The chemical problem at this site is an exposed strand edge. Its backbone amides and carbonyls need hydrogen-bond partners, and the side chains around them are a mixture of greasy and charged, so a binder has to repay the cost of displacing water from both kinds of surface. The target is an AMP-binding enzyme C-terminal domain-containing protein from Alphaproteobacteria, and the binder is a 68-residue minibinder. Every structure and binding outcome here comes from a prediction model, not from measurement.

Target sequence: MKIRGYRINLREVEEAVLKHPEVAAVAVVDRVADDATRYLAAVVETTEGAELSLRALKRHLSESLPAYMAPETLEIVTELPKTSTGKVDRQALKAATDLEPVHP

Starting binder: GPPPPRRLRYIFRLWPKGFPPMVIRDRPEEIEAARRALERLRRIDPALGARYWRLFLVAVEDIRREAQ

In silico complex, binder last:
């Protein structure tokens, strides 16, 4: 897919994210922000005791990927959403672009 | 010329099993709402709450560093 004129292979980004020792599973998806900017989001399951942050993830990725391939947002989930066939539900992940405050 | 476009603010979403997602970004009211939701989570599931509390603190520190 293309972001800001760059062709990005999402699988390549996912493989690099998965190499981080605190990442147990990952999906990388593209999203559209409020200002129409396209960006990458990393959605991860972490190991127990993880202290993974977006800064730490970007630092890790900079060792093997150019900066334009790094995700702009980090979402930490207990379990990646699955379709009825047990595969990661990428449609659900792409639709989760809620930038509005969560009301209790 | 105009200032360069501001990049997306750091956005963390913490999505504990069985709970609504908590969005954490550079907005004090959202950070406070996430804190309250995590306090409720810790009462219901202390182990999961402790896990996500740690991630919440890291996320807040990340946001502060990016805000200058």
């Amino acid at each position: 897919m293309k972001i800001r004129g760059y062709r990005i292979n999402l699988r390549e980004v996912e493989e690099a994210v998965l190499k981080h020792p605190e990442v147990a599973a990952v999906a990388v998806v593209d999203r559209v922000a409020d200002d129409a900017t396209r960006y990458l989001a990393a959605v991860v399951e972490t190991t127990e005791g993880a202290e993974l942050s977006l800064r730490a993830l970007k630092r890790h990725l900079s060792e093997s990927l150019p900066a334009y391939m790094a995700p702009e947002t980090l979402e930490i989930v207990t379990e990646l959403p699955k379709t009825s066939t047990g595969k990661v539900d990428r449609q659900a992940l792409k639709a989760a672009t809620d930038l509005e405050p969560v009301h209790p | 010329g105009p200032p360069p476009p501001r990049r997306l603010r750091y956005i963390f979403r913490l999505w504990p099993k069985g709970f609504p997602p908590m969005v954490i970004r550079d907005r004090p009211e959202e950070i406070e709402a996430a804190r309250r939701a995590l306090e409720r989570l810790r009462r219901i599931d202390p182990a999961l709450g402790a896990r996500y509390w740690r991630l919440f603190l890291v996320a807040v520190e990340d946001i502060r560093r990016e805000a200058q």

At the start, the binder's first strand pairs with the target's strand around L74 and I76, while its second helix runs past the target's E51 to R55. Each variant makes one substitution in the working design, meaning the best binder so far.

## Variant 1: D62Y

The binder's D62, in the second helix, hydrogen-bonds to the backbone of target L54 and R55 and rests against R55. What D62Y does, basically, is cut predicted binding sharply. The variant has no reliable docked arrangement. A small carboxylate suits backbone amides beside an arginine, and a bulky, neutral ring probably cannot take over that job.

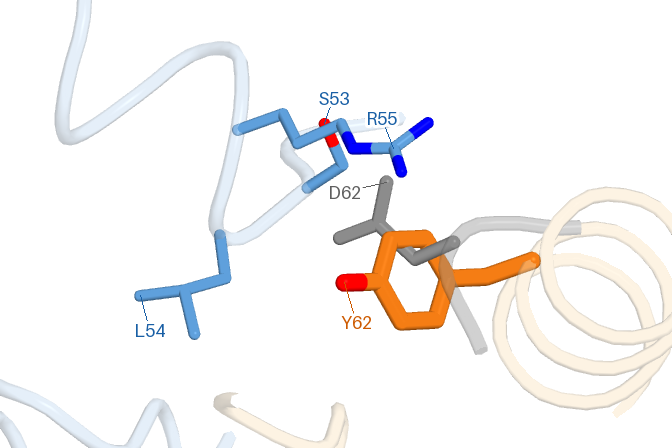
D62Y near target S53, L54 and R55, with the old side chain gray, the new one orange and the target's residues blue. These views use one predicted model apiece and draw its polar contacts as dashes; the description keeps to bonds found in a majority of the models.

## Variant 2: R13E

The binder's R13, in the first strand, pairs its backbone with target L74 and I76. It also forms a salt bridge with the target's E75, hydrogen-bonds to the A96 backbone and lies near the like-charged R31. Under R13E, predicted binding is far worse, and the complex cannot be placed with confidence. In this starting arrangement, a second acid beside E75 may be hard to accommodate.

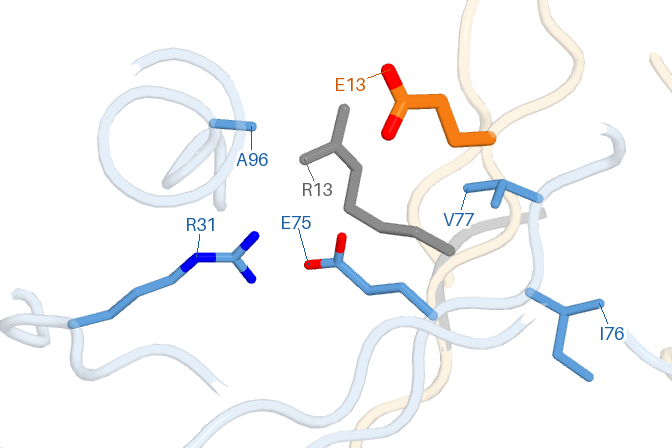
R13E, laid onto the earlier pose, with target R31, E75, I76, V77 and A96.

## Variant 3: L8P

The binder's L8, in the loop before the first strand, lies against target A33 and Y39. Relative to the working design, L8P makes the predicted interaction stronger, and it is carried forward.

The pose shifts. The P8 backbone hydrogen-bonds to target T73, binder R7 takes up the contact with target Y39, and binder R9 pairs with target L74. The strand effectively slides by two residues, so R13 now pairs with target I76 and T78. Some contacts go, including the packing of D62 on target R55. Proline restricts the backbone, which plausibly favors this new register.

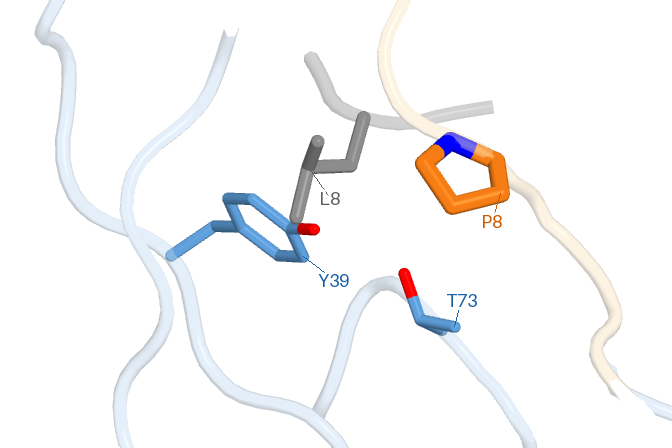
L8P with target Y39 and T73, the old binder laid onto the new pose.

## Variant 4: V58D

The binder's V58, in the second helix, nestles against target E51 and S53. If V58D is applied, predicted binding drops steeply, and no dependable pose emerges. The likely cost is partly burying a carboxylate next to the target's E51. Aspartate is also a poor helix former.

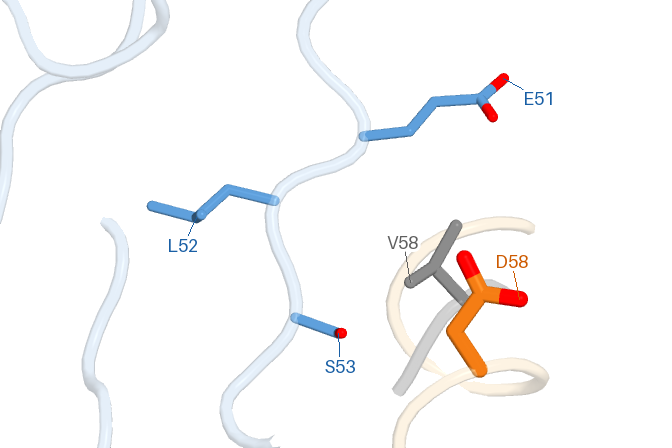
V58D near target E51, L52 and S53.

## Variant 5: R13I

In its new register, the binder's R13 keeps the salt bridge to target E75, still near R31. It pairs with the target's I76 and T78, touches V77 and hydrogen-bonds to the T97 backbone. What R13I does is reduce predicted binding. Isoleucine retains only the I76 pairing and the V77 contact. A nonpolar side chain may sit poorly among these charges, though the lost contacts alone do not establish the cause.

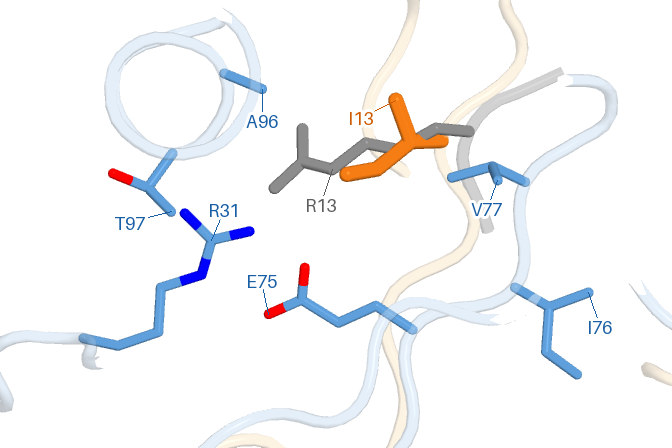
R13I with target R31, E75, I76, V77, A96 and T97.

## Variant 6: R51M

From the second helix, the binder's R51 hydrogen-bonds to target T46, including its backbone. Under R51M, binding is predicted to be worse. Methionine only grazes T46, and the pose shifts: binder P8 and R9 lose their backbone bonds to the target, and R13 returns to pairing with target L74. Methionine lacks arginine's hydrogen-bond donors, so I suspect an anchor for the new register has gone.

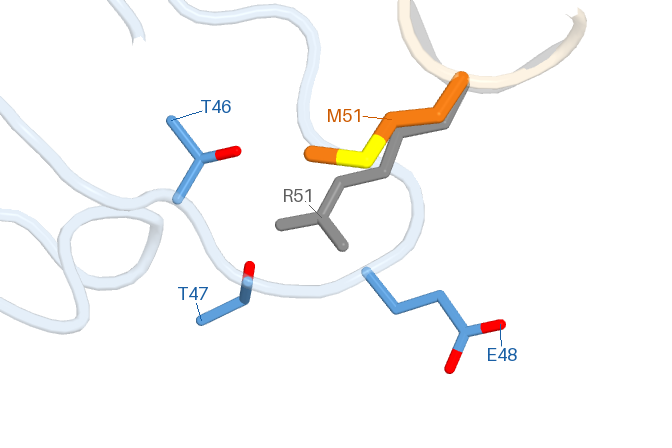
R51M near target T46, T47 and E48.

## Variant 7: I11A

The binder's I11, in mid-strand, pairs with target L74 and I76 and leans on E75. Relative to the working design, I11A leaves the modelled interaction about equally strong, and it is not kept. Alanine makes all the same contacts, which suggests that this position contributes mainly through its backbone.

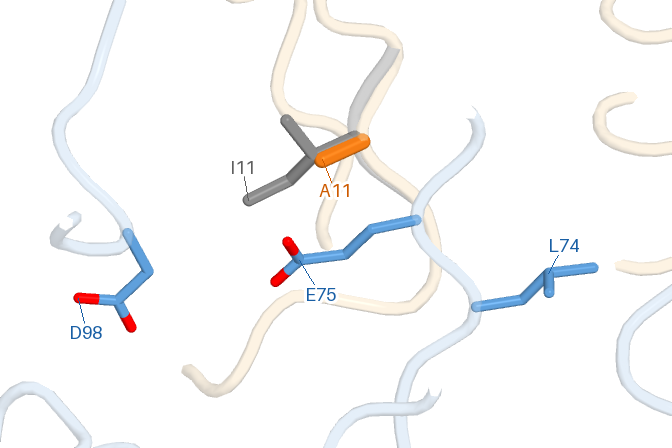
I11A with target L74, E75 and D98.

## Variant 8: R13E

This charge reversal now meets the working design that carries P8, where R13 bridges to target E75 and contacts I76, V77, T78 and T97. With R13E applied, predicted binding stays roughly flat, and the working design keeps its arginine.

Glutamate holds the I76 pairing and V77 contact while sitting near the like-charged E75. The contrast with variant 2 shows how much the background matters, and the salt bridge is evidently dispensable here. Removing a positive charge near target R31 may compensate, but isoleucine does that too, so the contacts do not fully explain the difference.

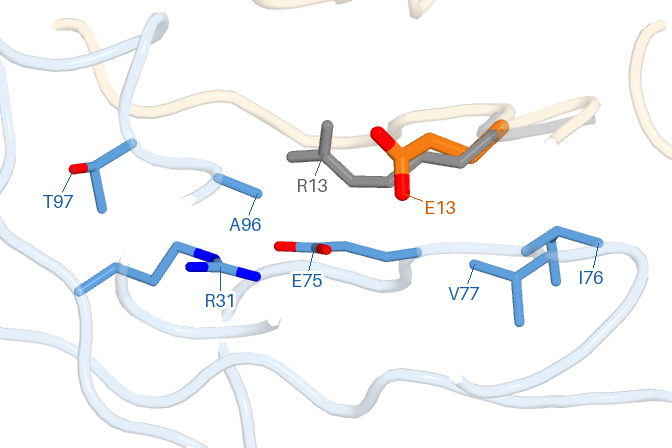
R13E with target R31, E75, I76, V77, A96 and T97.

## Variant 9: Y52F

The binder's Y52, in the second helix, hydrogen-bonded to target T78 at the start but now simply lies against I76 and T78. What Y52F does is boost predicted binding, and it joins the working design. Phenylalanine covers the same two residues, while binder R7 gains contact with target E72 and binder W15 with target A96. The hydroxyl had apparently lost its partner, so removing it probably spares the cost of burying an unsatisfied polar group.

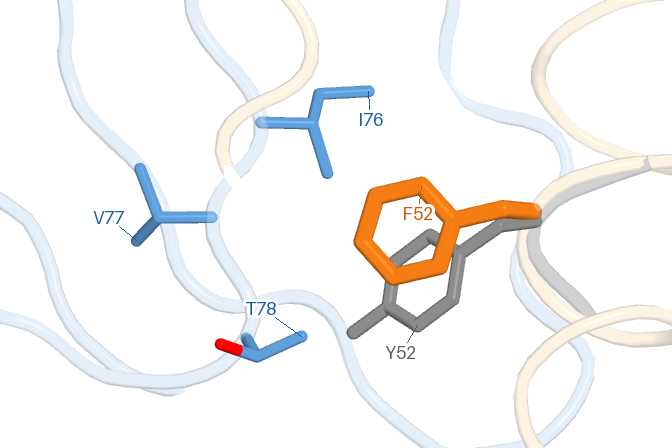
Y52F with target I76, V77 and T78.

## Variant 10: W15E

The binder's W15, in the loop after the first strand, spreads over target V77, P81, L93 and A96 and makes a backbone bond to T78. Under W15E, predicted binding is worse. Glutamate pairs with target I76 and T78 but keeps only V77 from that patch. The pose shifts, and binder R7 loses target Y39 and E72. A charged side chain is probably a poor replacement for an indole on so nonpolar a surface.

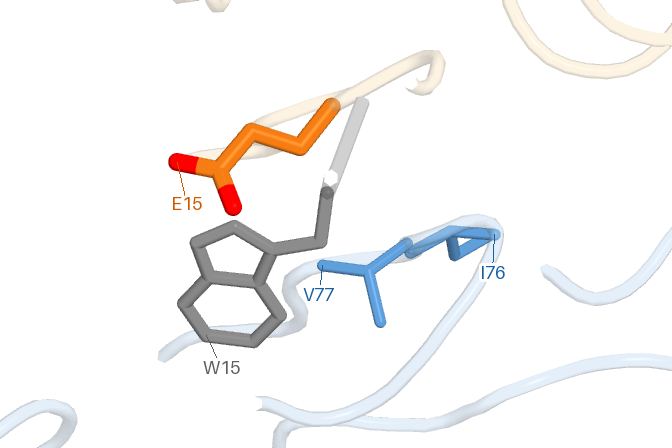
W15E with target I76 and V77, the old binder laid onto the new pose.

## Variant 11: I11A

With F52 in place, the binder's I11 touches target T73 as well as E75, and still pairs with L74 and I76. Relative to the working design, I11A makes the predicted interaction neither clearly stronger nor weaker, and it is set aside. Only the T73 contact goes, so again the backbone seems to do the work.

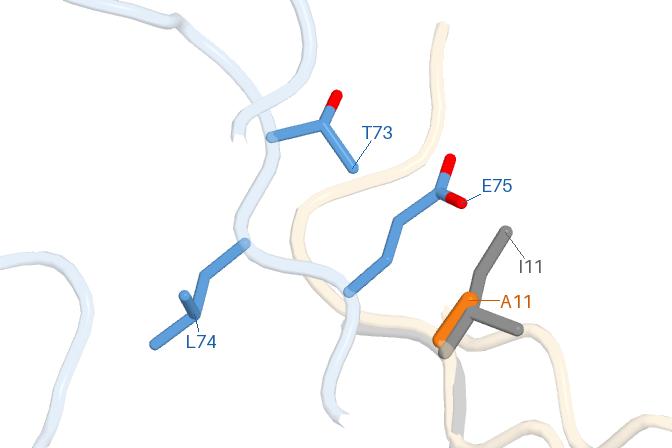
I11A with target T73, L74 and E75.

## Variant 12: L14M

The binder's L14, just past the first strand, rests on target T78. If L14M is applied, binding is expected to stay about level, so leucine remains. Methionine makes the same contact, presumably because either flexible hydrophobe can cover a threonine.

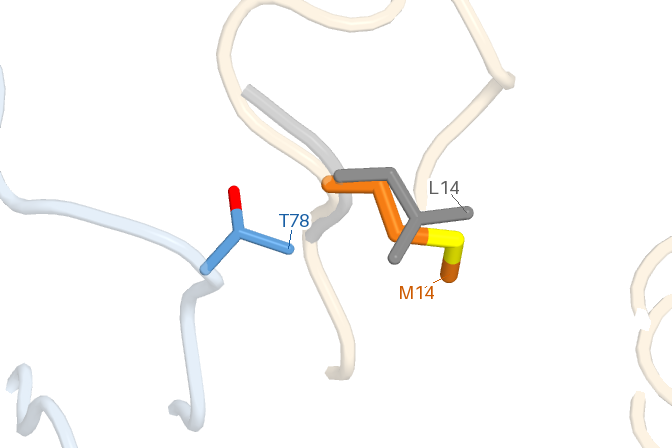
L14M beside target T78.

## Variant 13: F12L

The binder's F12, in the first strand, sits against target I76. What F12L does, basically, is lower predicted binding. Leucine touches both L74 and I76 of the target, but the pose slips toward the starting register: binder R13 pairs with target L74, and P8 and R9 lose their backbone bonds. The smaller side chain may fill the space less well than a ring, leaving that loss uncompensated.

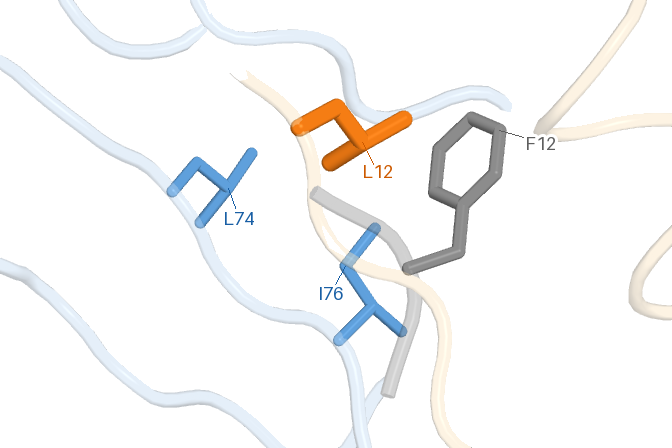
F12L with target L74 and I76, the old binder laid onto the new pose.

## Variant 14: P3R

The binder's P3, in the N-terminal loop, has no persistent contact with the target. Under P3R, predicted binding is better, and the working design adopts it. Arginine makes no lasting contact either. Binder R13 regains its hydrogen bond to the target's T97 backbone, but that hardly explains the gain. Attraction to the acidic surface from a distance is possible, though only a guess.

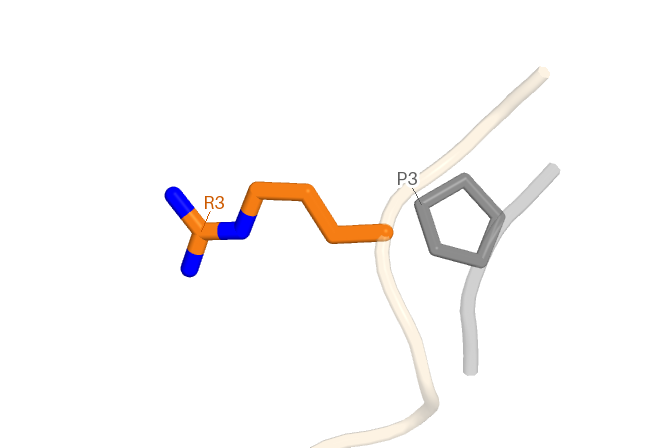
P3R, the old binder laid onto the new pose, with no target residue close enough to draw.

## Variant 15: F12Y

The binder's F12 still touches just I76 on the target. Relative to the working design, F12Y leaves the computed interaction about as strong, and it is not adopted. The pose nevertheless slips much as it did with leucine. Tyrosine lies against target S53, L54 and L74 and hydrogen-bonds to the L54 backbone, which may offset the contacts lost at binder R7 and P8.

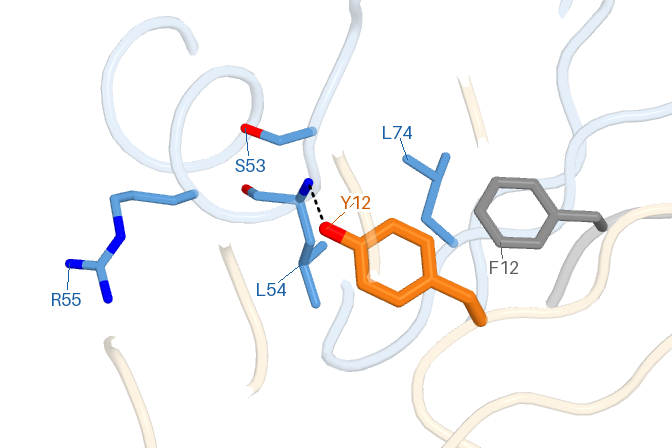
F12Y with target S53, L54, R55 and L74, the old binder laid onto the new pose.

## Variant 16: R13Y

The binder's R13 has its salt bridge to target E75, its pairing with I76 and T78, and its bond to the T97 backbone. If R13Y is applied, predicted binding falls a long way. Tyrosine keeps the pairing and lies against target E75, V77 and A96, but loses both polar side-chain links. Binder R9 also comes near the like-charged target K58. Since glutamate is tolerated in this register, the trouble is probably a bulky, uncharged group in a charged setting.

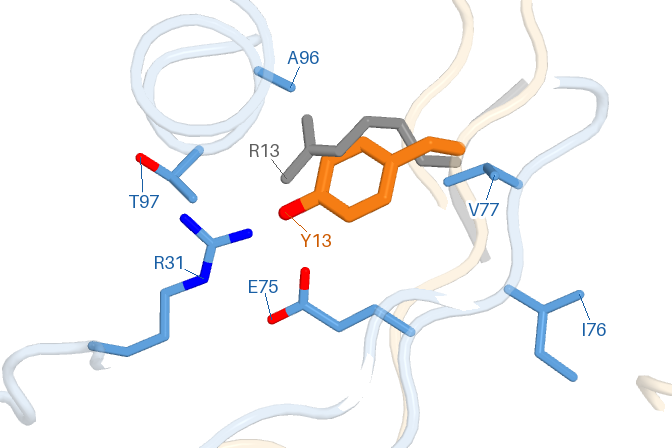
R13Y with target R31, E75, I76, V77, A96 and T97.

## Variant 17: R6S

The binder's R6, in the N-terminal loop, brushes target D35. What R6S does is leave predicted binding much as it was, so arginine stays. Serine has no regular partner on the target, suggesting that this peripheral contact is worth little.

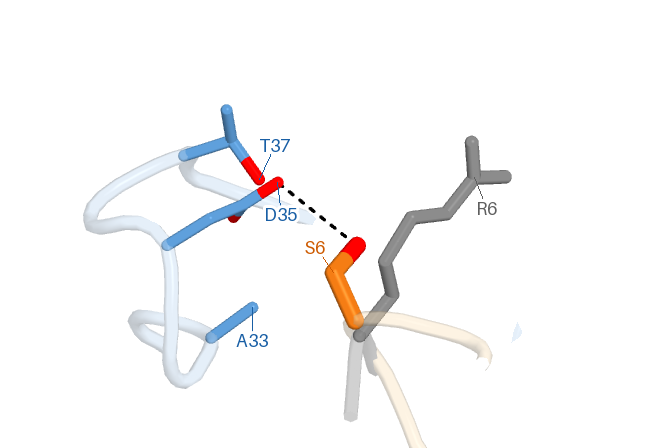
R6S near target A33, D35 and T37.

## Variant 18: L14V

The binder's L14 again lies against target T78. Under L14V, predicted binding is essentially unaffected, and the substitution is not retained. Valine keeps the contact, while binder F52 gains target V77 and D62 stops packing on target R55. As with methionine, the exact shape of the hydrophobe seems unimportant.

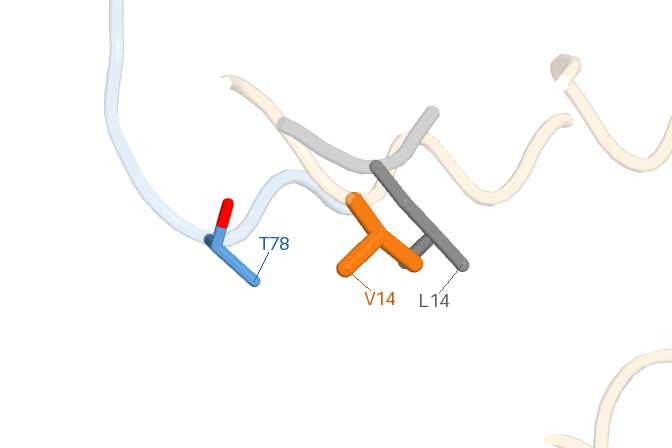
L14V beside target T78.

## What this target wants

The best design is variant 14, carrying L8P, Y52F and P3R. It is predicted to bind far better than the start, with a confidently modelled interface.

Final binder: GPRPPRRPRYIFRLWPKGFPPMVIRDRPEEIEAARRALERLRRIDPALGARFWRLFLVAVEDIRREAQ

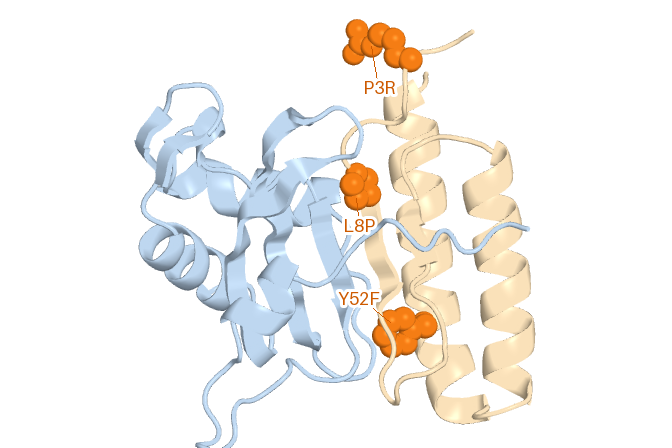
The final complex, with the target pale blue, the binder pale orange and the side chains that differ from the start as orange spheres.

The predictions favor a binder strand whose positions 9, 11 and 13 pair with target L74, I76 and T78, preceded by proline at 8. Along that strand they favor an aromatic ring at 12 and a charged residue at 13, where arginine is the safer choice because glutamate is tolerated only after the register shifts. Tryptophan is preferred to glutamate at 15, although its packing is not evident in the final model. Arginine at 3 helps for unclear reasons, and positions 6, 11 and 14 accept the replacements tried.

On the second helix, the predictions favor a hydrogen-bond donor at 51 for target T46, phenylalanine at 52 over target I76 and T78, a small nonpolar residue at 58, and aspartate at 62 by the target's R55 backbone. They argue against an acid at 15 or 58, methionine at 51, leucine at 12, isoleucine or tyrosine at 13, and a bulky ring at 62.